Side-chain swaps in a nanobody designed against a DUF4806 protein

The target was a DUF4806 domain-containing protein from the melanogaster group.

Target sequence: MEKRSERIRQRLRAAQLEENTKQAASNMALVNKVLLGGKAKNVPEDEAFPVSSDKDLVALELKISESEESKKRYIKAVTKLLKRNNLSKTIKSVMAEQLLCAYNISGRNGRKALKSFPQFFSVLIDCIGSLVGQQAAERALSHALGCVKNNANKKKKKTM

Starting nanobody, numbered sequentially along the chain: QVQLQESGGGLVQAGGSLRLSCTYSGQTSSIFAMGWFRQAPGKERETVATIFLAVGVTQYADAVKGRFTISRDNAKDTVYLEMNSLKPEDTAVYYCASALKGTLLSSYSNWGQGTQVTVSS

The two are predicted to dock like this:
């Protein structure tokens, strides 16, 4: 009697798990349809830059996330904007200065994290890595962000 | 692994209001976005509202703009959907879901059980 009831309960659990799996796959397809096709406009990659707000940065992350081909197109576009020997200046062609000042890599010291946008961060690292070597890319980015912040502070002193 | 728990559904008359809650737990630092979704009988599930937790950016379906508000309370690890000026066509099962960092957006991988909202005329 109890073994028969337990087999029935196991079959019911297995049926519920299968239904939950089908529902999860259906939900993912629906979310992709709305997120990829609804709010995100098809803006040419070279017109997406510089990004100037958190809203623009979220939109950019979504566009890069659409496919591997989209990510490759953004890598190509960002690489055209960056220069090895002037990264702190040319990074402002990718992200506006006030946005750069609000971020660091890990989100420490009251700033927002670039790593919270993992596809965009990956694009940045890939592009900088092609200029300075992959092992040095994150340090070079961190240094460029620091230079941008220092220059912004100097501008504030001049206008006071 | 992220666990989601929804609450706040019910029966309400047209023009009324409800507030849905979604409490999330587990590896919550891995969450990139939270969303509310709904499915009416015989219809496809649709996005209602999303919030990107790192920066607080929100997005809404056109049908709910101006009536619904998604928000979060970081101290309670909870996302809310405030629903005002409810219409019979808002009747659906409402689901909370999360998308994790480092994945394509096709990877909304954690879903709640759903909560029924019924709006009577």
């Amino acid at each position: 009697m109890e073994k028969r009831s337990e087999r029935i309960r196991q079959r019911l659990r297995a049926a519920q798990l299968e239904e939950n799996t089908k529902q999860a796959a259906s939900n993912m397809a629906l979310v992709n349809k709305v997120l990829l096709g609804g709010k995100a406009k098809n803006v040419p990659e070279d017109e997406a830059f510089p990004v100037s707000s958190d809203k623009d940065l979220v939109a950019l992350e979504l566009k890069i996330s659409e496919s591997e081909e989209s990510k490759k197109r953004y890598i190509k576009a960002v690489t055209k904007l960056l220069k090895r020997n002037n990264l702190s200046k040319t990074i402002k062609s990718v992200m506006a200065e006030q946005l750069l000042c609000a971020y660091n890599i890990s989100g420490r010291n009251g700033r927002k994290a670039l790593k919270s946008f993992p596809q965009f961060f990956s694009v940045l690292i890939d592009c900088i890595g092609s200029l300075v070597g992959q092992q040095a890319a994150e340090r070079a980015l961190s240094h460029a962000l620091g230079c941008v912040k220092n220059n912004a502070n100097k501008k504030k002193k001049k206008t006071m | 692994q992220v666990q989601l728990q929804e609450s706040g559904g019910g029966l309400v008359q047209a023009g009324g209001s409800l507030r849905l809650s979604c409490t999330y737990s587990g590896q919550t630092s891995s969450i990139f976005a939270m969303g509310w979704f709904r499915q009416a009988p015989g219809k496809e599930r649709e996005t209602v509202a999303t919030i990107f937790l790192a920066v607080g950016v929100t997005q809404y379906a056109d049908a709910v703009k101006g009536r619904f508000t998604i928000s979060r309370d970081n101290a309670k690890d909870t996302v809310y959907l405030e629903m005002n000026s409810l219409k019979p066509e808002d009747t659906a099962v409402y689901y909370c879901a999360s998308a994790l960092k480092g994945t394509l957006l096709s990877s909304y991988s954690n879903w709640g059980q759903g909560t029924q909202v019924t709006v009577s005329s």

All structures and effects were predicted by computation, not measured by experiment.

For the binder carrying A54S in CDR2, predicted association was disfavored relative to the parent. A54 had only grazed target S116. The serine variant had no reliable pose, so the cost of adding a hydroxyl went unexplained.

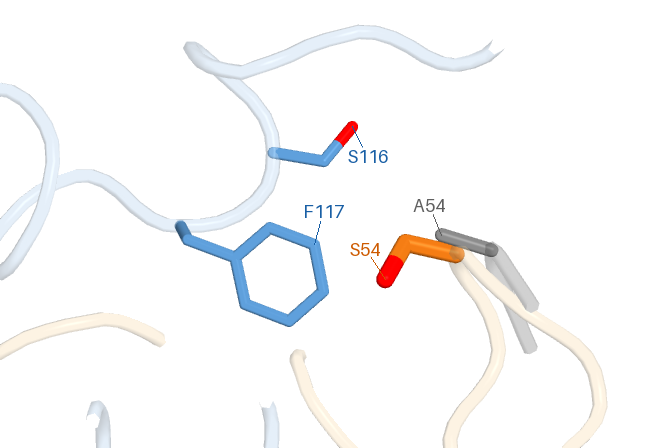
A54S near target S116 and F117, with the old side chain gray, the new one orange and target residues blue. The close-ups each come from a single predicted structure, whose polar contacts are dashed; the discussion ignores those that don't recur across predictions.

The CDR3 swap Y108M was predicted to help binding. Tyrosine had rested on target V31, whereas methionine reached both V31 and N27, perhaps because its flexible side chain fitted the helix more closely. This variant became the parent.

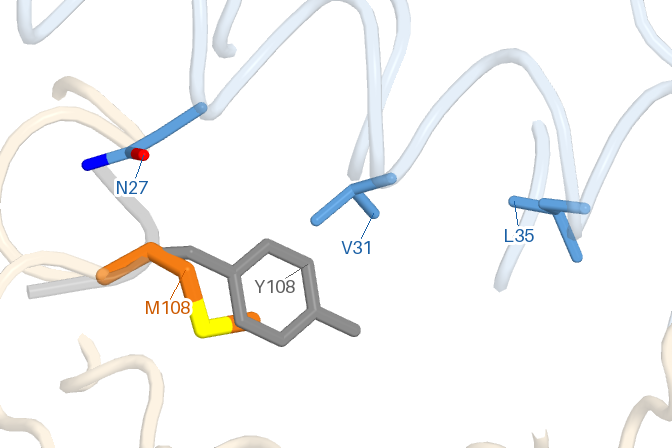
Y108M near target N27, V31 and L35.

The F52Y/V57Y/L105I variant lost much predicted affinity and had no dependable pose. In the parent, CDR2 residues F52 and V57 together covered target L35, D54, K55, V58 and L62, while L105 merely brushed S65. Added bulk in CDR2 may have crowded that surface.

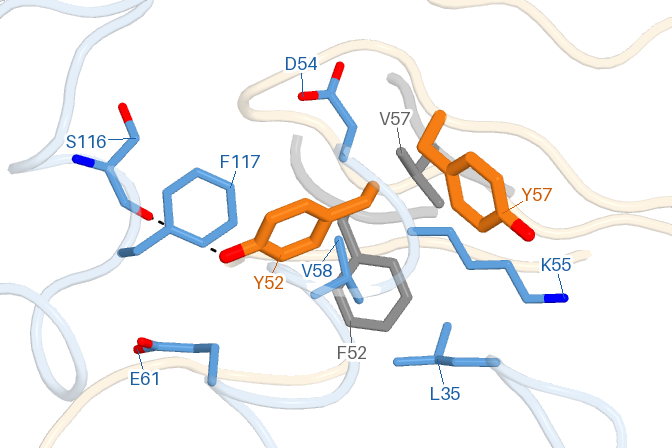
F52Y and V57Y near target L35, D54, K55 and V58.

With V55Y/T103W/S109A, modelled association was less favorable than for the parent. Binder V55 had lain against target D54 and F117, and T103 against Q119, while S109 had no steady partner. The aromatic replacements may have been too large, but no trustworthy pose emerged to show it.

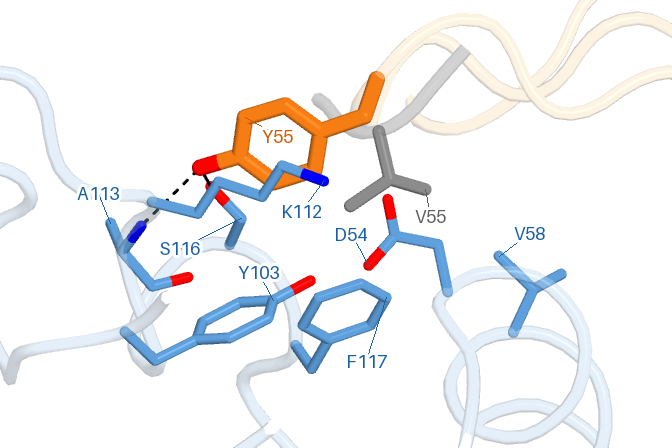
V55Y near target D54, K112 and F117.

In CDR3, A99L/T103L helped predicted binding. Alanine had made no lasting contact, but L99 reached target L30 and V31, and L103 added S65 and E68 to the existing Q119 contact. The pose shifted, bringing binder F32 onto target L62, and T50 and F52 onto target V34. Broader nonpolar packing probably contributed, and both swaps were kept.

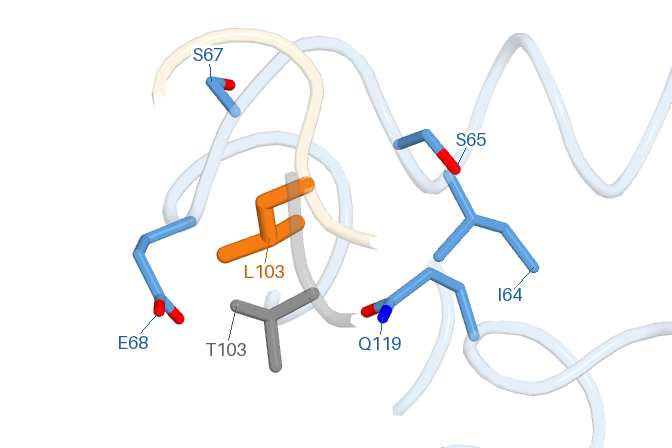
T103L near target S65, E68 and Q119.

The G102R/S109T variant lost predicted affinity. R102 formed a backbone hydrogen bond to target Q119, which glycine had only skimmed, and T109 added one to N27 while retaining serine's contacts. However, binder L104 lost its backbone pairing with target S65, and Q59 left target L36. These losses may have outweighed the new bonds.

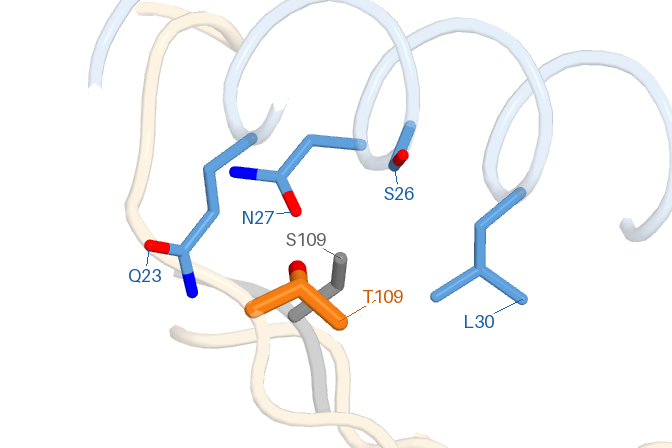
S109T near target N27 and L30.

For T50D/V55A/K101L/L104Y, predicted association was strongly disfavored relative to the parent, and the pose moved. Binder position 50 lost target V34, position 55 lost D54, and position 101 traded P118 for E61. Y104 lay on target S67 and E68, giving up leucine's packing and its backbone bond to S65. Aspartate was probably a poor partner for nonpolar V34, though no swap could be blamed alone.

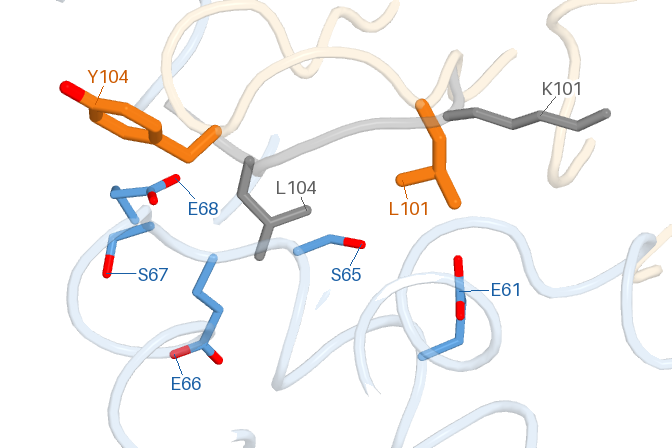
L104Y and K101L near target E61, S65, S67 and E68, with the old binder laid onto the new pose.

F32Y/L99A was predicted to hinder binding severely and left no credible pose. F32 in CDR1 had sat among target V58, E61, L62 and F117, a largely nonpolar setting where a hydroxyl could be costly to bury. Shortening binder L99 also removed the side chain that had reached target L30 and V31.

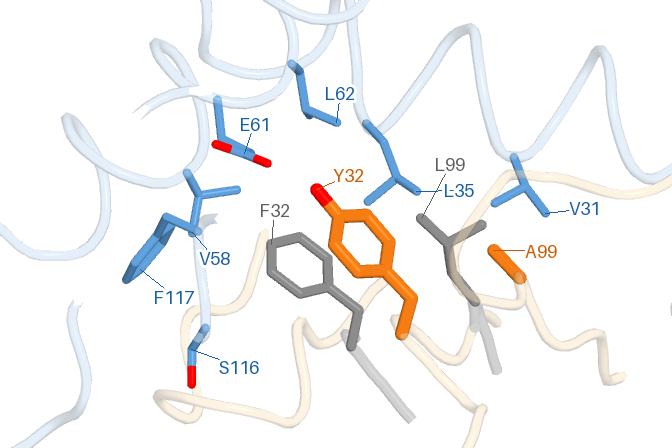
F32Y and L99A near target V31, V58, E61, L62 and F117.

The L103V/L104F/L105G/S106N variant gained predicted affinity in a shifted pose. V103 retained little contact, but F104 spread across target S65, S67, E68, K71 and Q119. G105 gave up leucine's packing on target M28 and paired its backbone with those of S65 and E66. N106, replacing an unengaged serine, hydrogen-bonded to the backbone of target L62. Glycine's flexibility may have let the loop settle this way, and the whole set was carried forward.

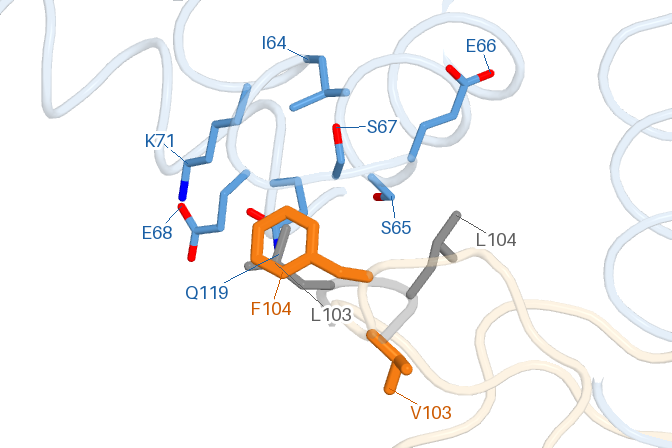
L104F and L103V near target S65, S67, E68, K71 and Q119, with the old binder laid onto the new pose.

For the binder carrying F52L/V55N/G102P/S107G, computed association was far less favorable than for the parent, with no reliable pose. S107 had hardly touched the target, but F52 had covered target L35, V58 and L62. Asparagine put a polar group where V55 had met target F117, and proline may have distorted the backbone through which G102 had bonded to target Q119.

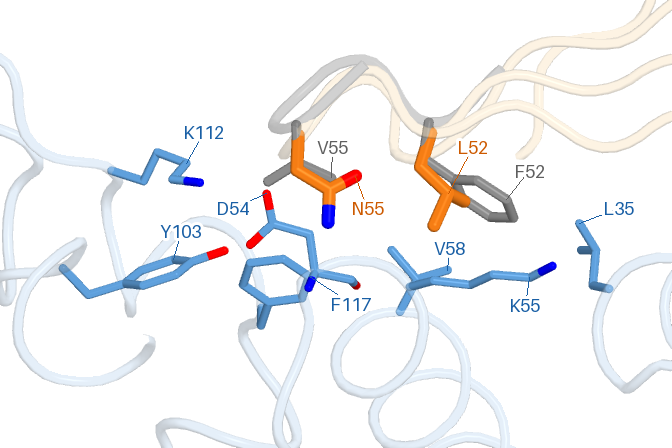
V55N and F52L near target L35, D54, V58 and F117, with the variant laid onto the earlier design's pose.

F52Y/M108F helped modelled binding and was retained. The contacts did not explain why: Y52 held target V58 and L62 but lost L35, and F108 only grazed target N27, whereas methionine had packed on V31. Tyrosine at binder position 52 was thus tolerated here, despite its part in an earlier setback.

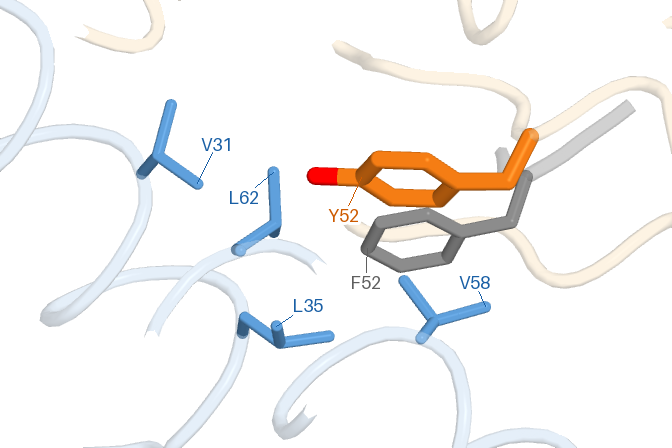
F52Y near target L35, V58 and L62.

The V55I/G102K/G105N/N106H variant suffered a large loss of predicted affinity. I55 added target K112 and N105 preserved the backbone pairing with S65, but K102 lost the bond to Q119, and H106 exchanged the bond to L62 for one to S65. In the altered pose, binder F32 and Y52 both left target L62, and F32 also left F117. That lost nonpolar packing may have mattered most.

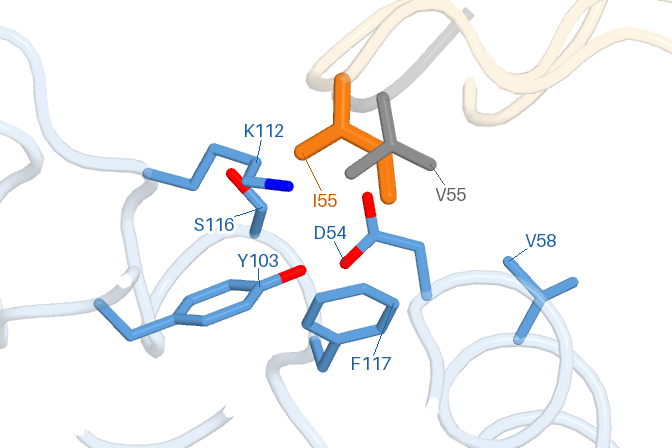
V55I near target D54, K112 and F117.

With V55A/N106Y, predicted association was disfavored relative to the parent. The shorter A55 kept target D54 but no longer reached F117. Y106 hydrogen-bonded to target E61, giving up M28 and the bond to the L62 backbone. The pose shifted and binder F104 lost target Q119, which new contacts elsewhere apparently did not offset.

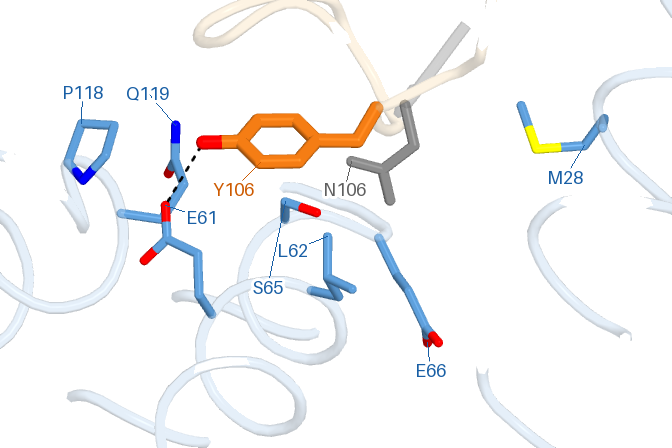
N106Y near target M28, E61, L62 and S65.

V55L/F104Y/G105A greatly hindered predicted binding, and no pose could be trusted. The swaps disturbed binder V55 against target D54 and F117, the broad F104 contact, and the G105 backbone pairing with target S65. Small additions may have been enough to spoil a close fit, though their effects could not be separated.

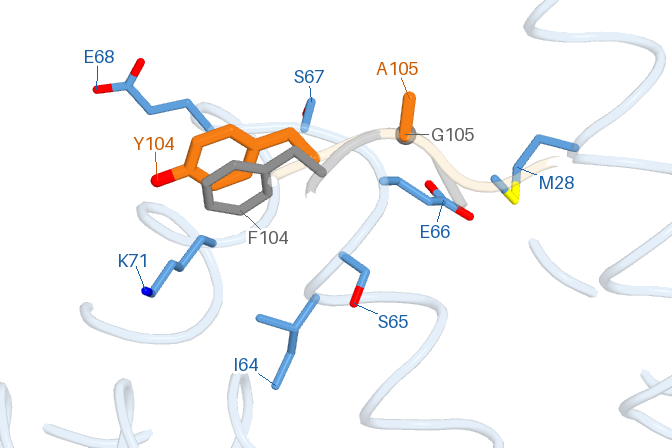
F104Y and G105A near target S65, S67, E68 and K71.

The Y52V/Q59T/N106L variant gained predicted affinity. V52 kept target V58 but released L62. T59 hydrogen-bonded to the backbone of target L35, where glutamine had packed on V34, and L106 stayed on M28 and S65 without asparagine's bond to L62. As the pose shifted, binder F32 and A33 met target L35, and T47 met V34. Closer packing on this hydrophobic helix probably helped, and the variant became the parent.

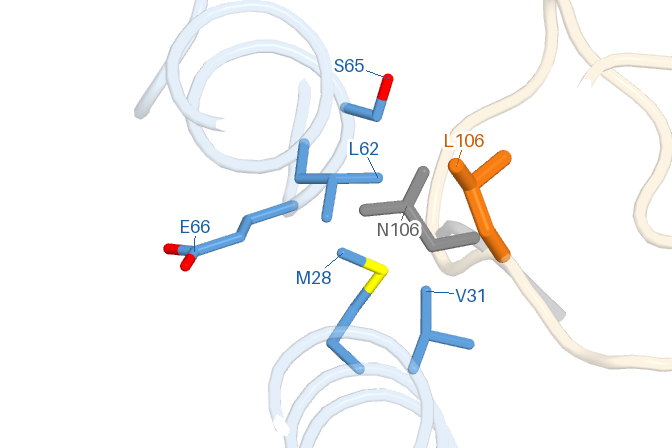
N106L near target M28, L62 and S65.

For L99W/V103T/F104I/L106I, modelled association was less favorable than for the parent. W99 extended from target V31 to V34 and L35, and T103 kept the backbone bond to Q119. However, I104 held only target S67 and E68, and I106 moved from M28 and S65 to V31 and L62. Binder T59 also lost its bond to target L35. The extra tryptophan packing apparently could not make up for these changes.

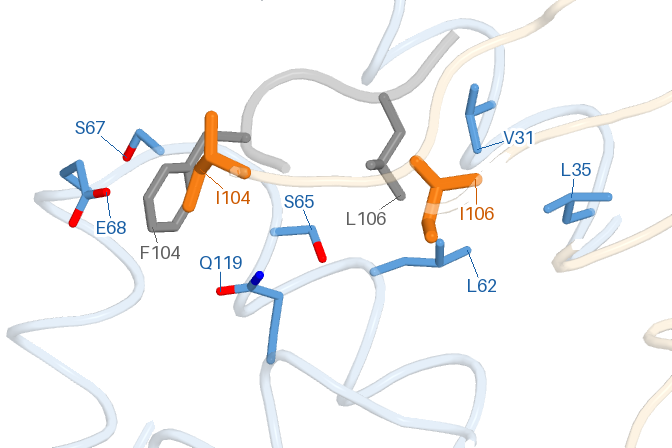
F104I and L106I near target V31, L62, S65, S67 and E68.

The best design carried F52V/Q59T/A99L/T103V/L104F/L105G/S106L/Y108F relative to the start. It had a confidently modelled interface and was predicted to bind far better than the starting nanobody.

Final sequence: QVQLQESGGGLVQAGGSLRLSCTYSGQTSSIFAMGWFRQAPGKERETVATIVLAVGVTTYADAVKGRFTISRDNAKDTVYLEMNSLKPEDTAVYYCASLLKGVFGLSFSNWGQGTQVTVSS

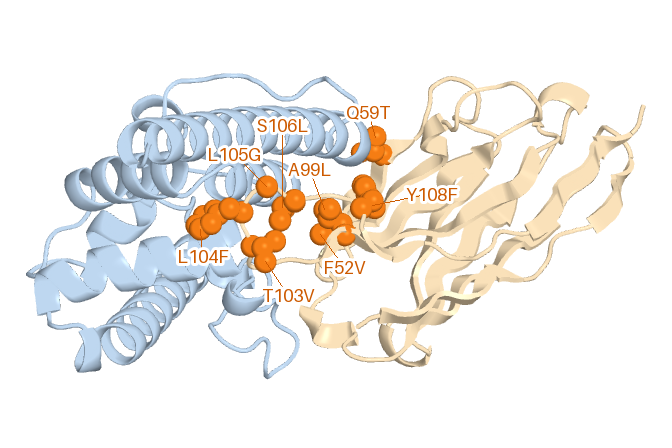
The final complex, with the target pale blue, the binder pale orange and side chains that differ from the start as orange spheres.

The predictions favored nonpolar cover for target M28, V31, V34 and L35, supplied chiefly by binder L106, L99, F108 and F32, with T50 and T59 hydrogen-bonding to the target backbone. Around target D54, V58 and F117, they favored F32 and compact valines at binder positions 55 and 57, while position 52 accepted valine or an aromatic ring. Near target S65 and Q119, they favored phenylalanine at binder position 104, flanked by V103 and G105 making backbone hydrogen bonds.

Every variant that replaced binder V55 or G102, or put tyrosine at 32 or 104, was predicted to bind less well, as were those with aspartate at 50 or a ring at 106. All contained several swaps, so these cautions remained tentative. In the models, extra hydrogen bonds or bulk did not pay when established packing or backbone pairing was lost.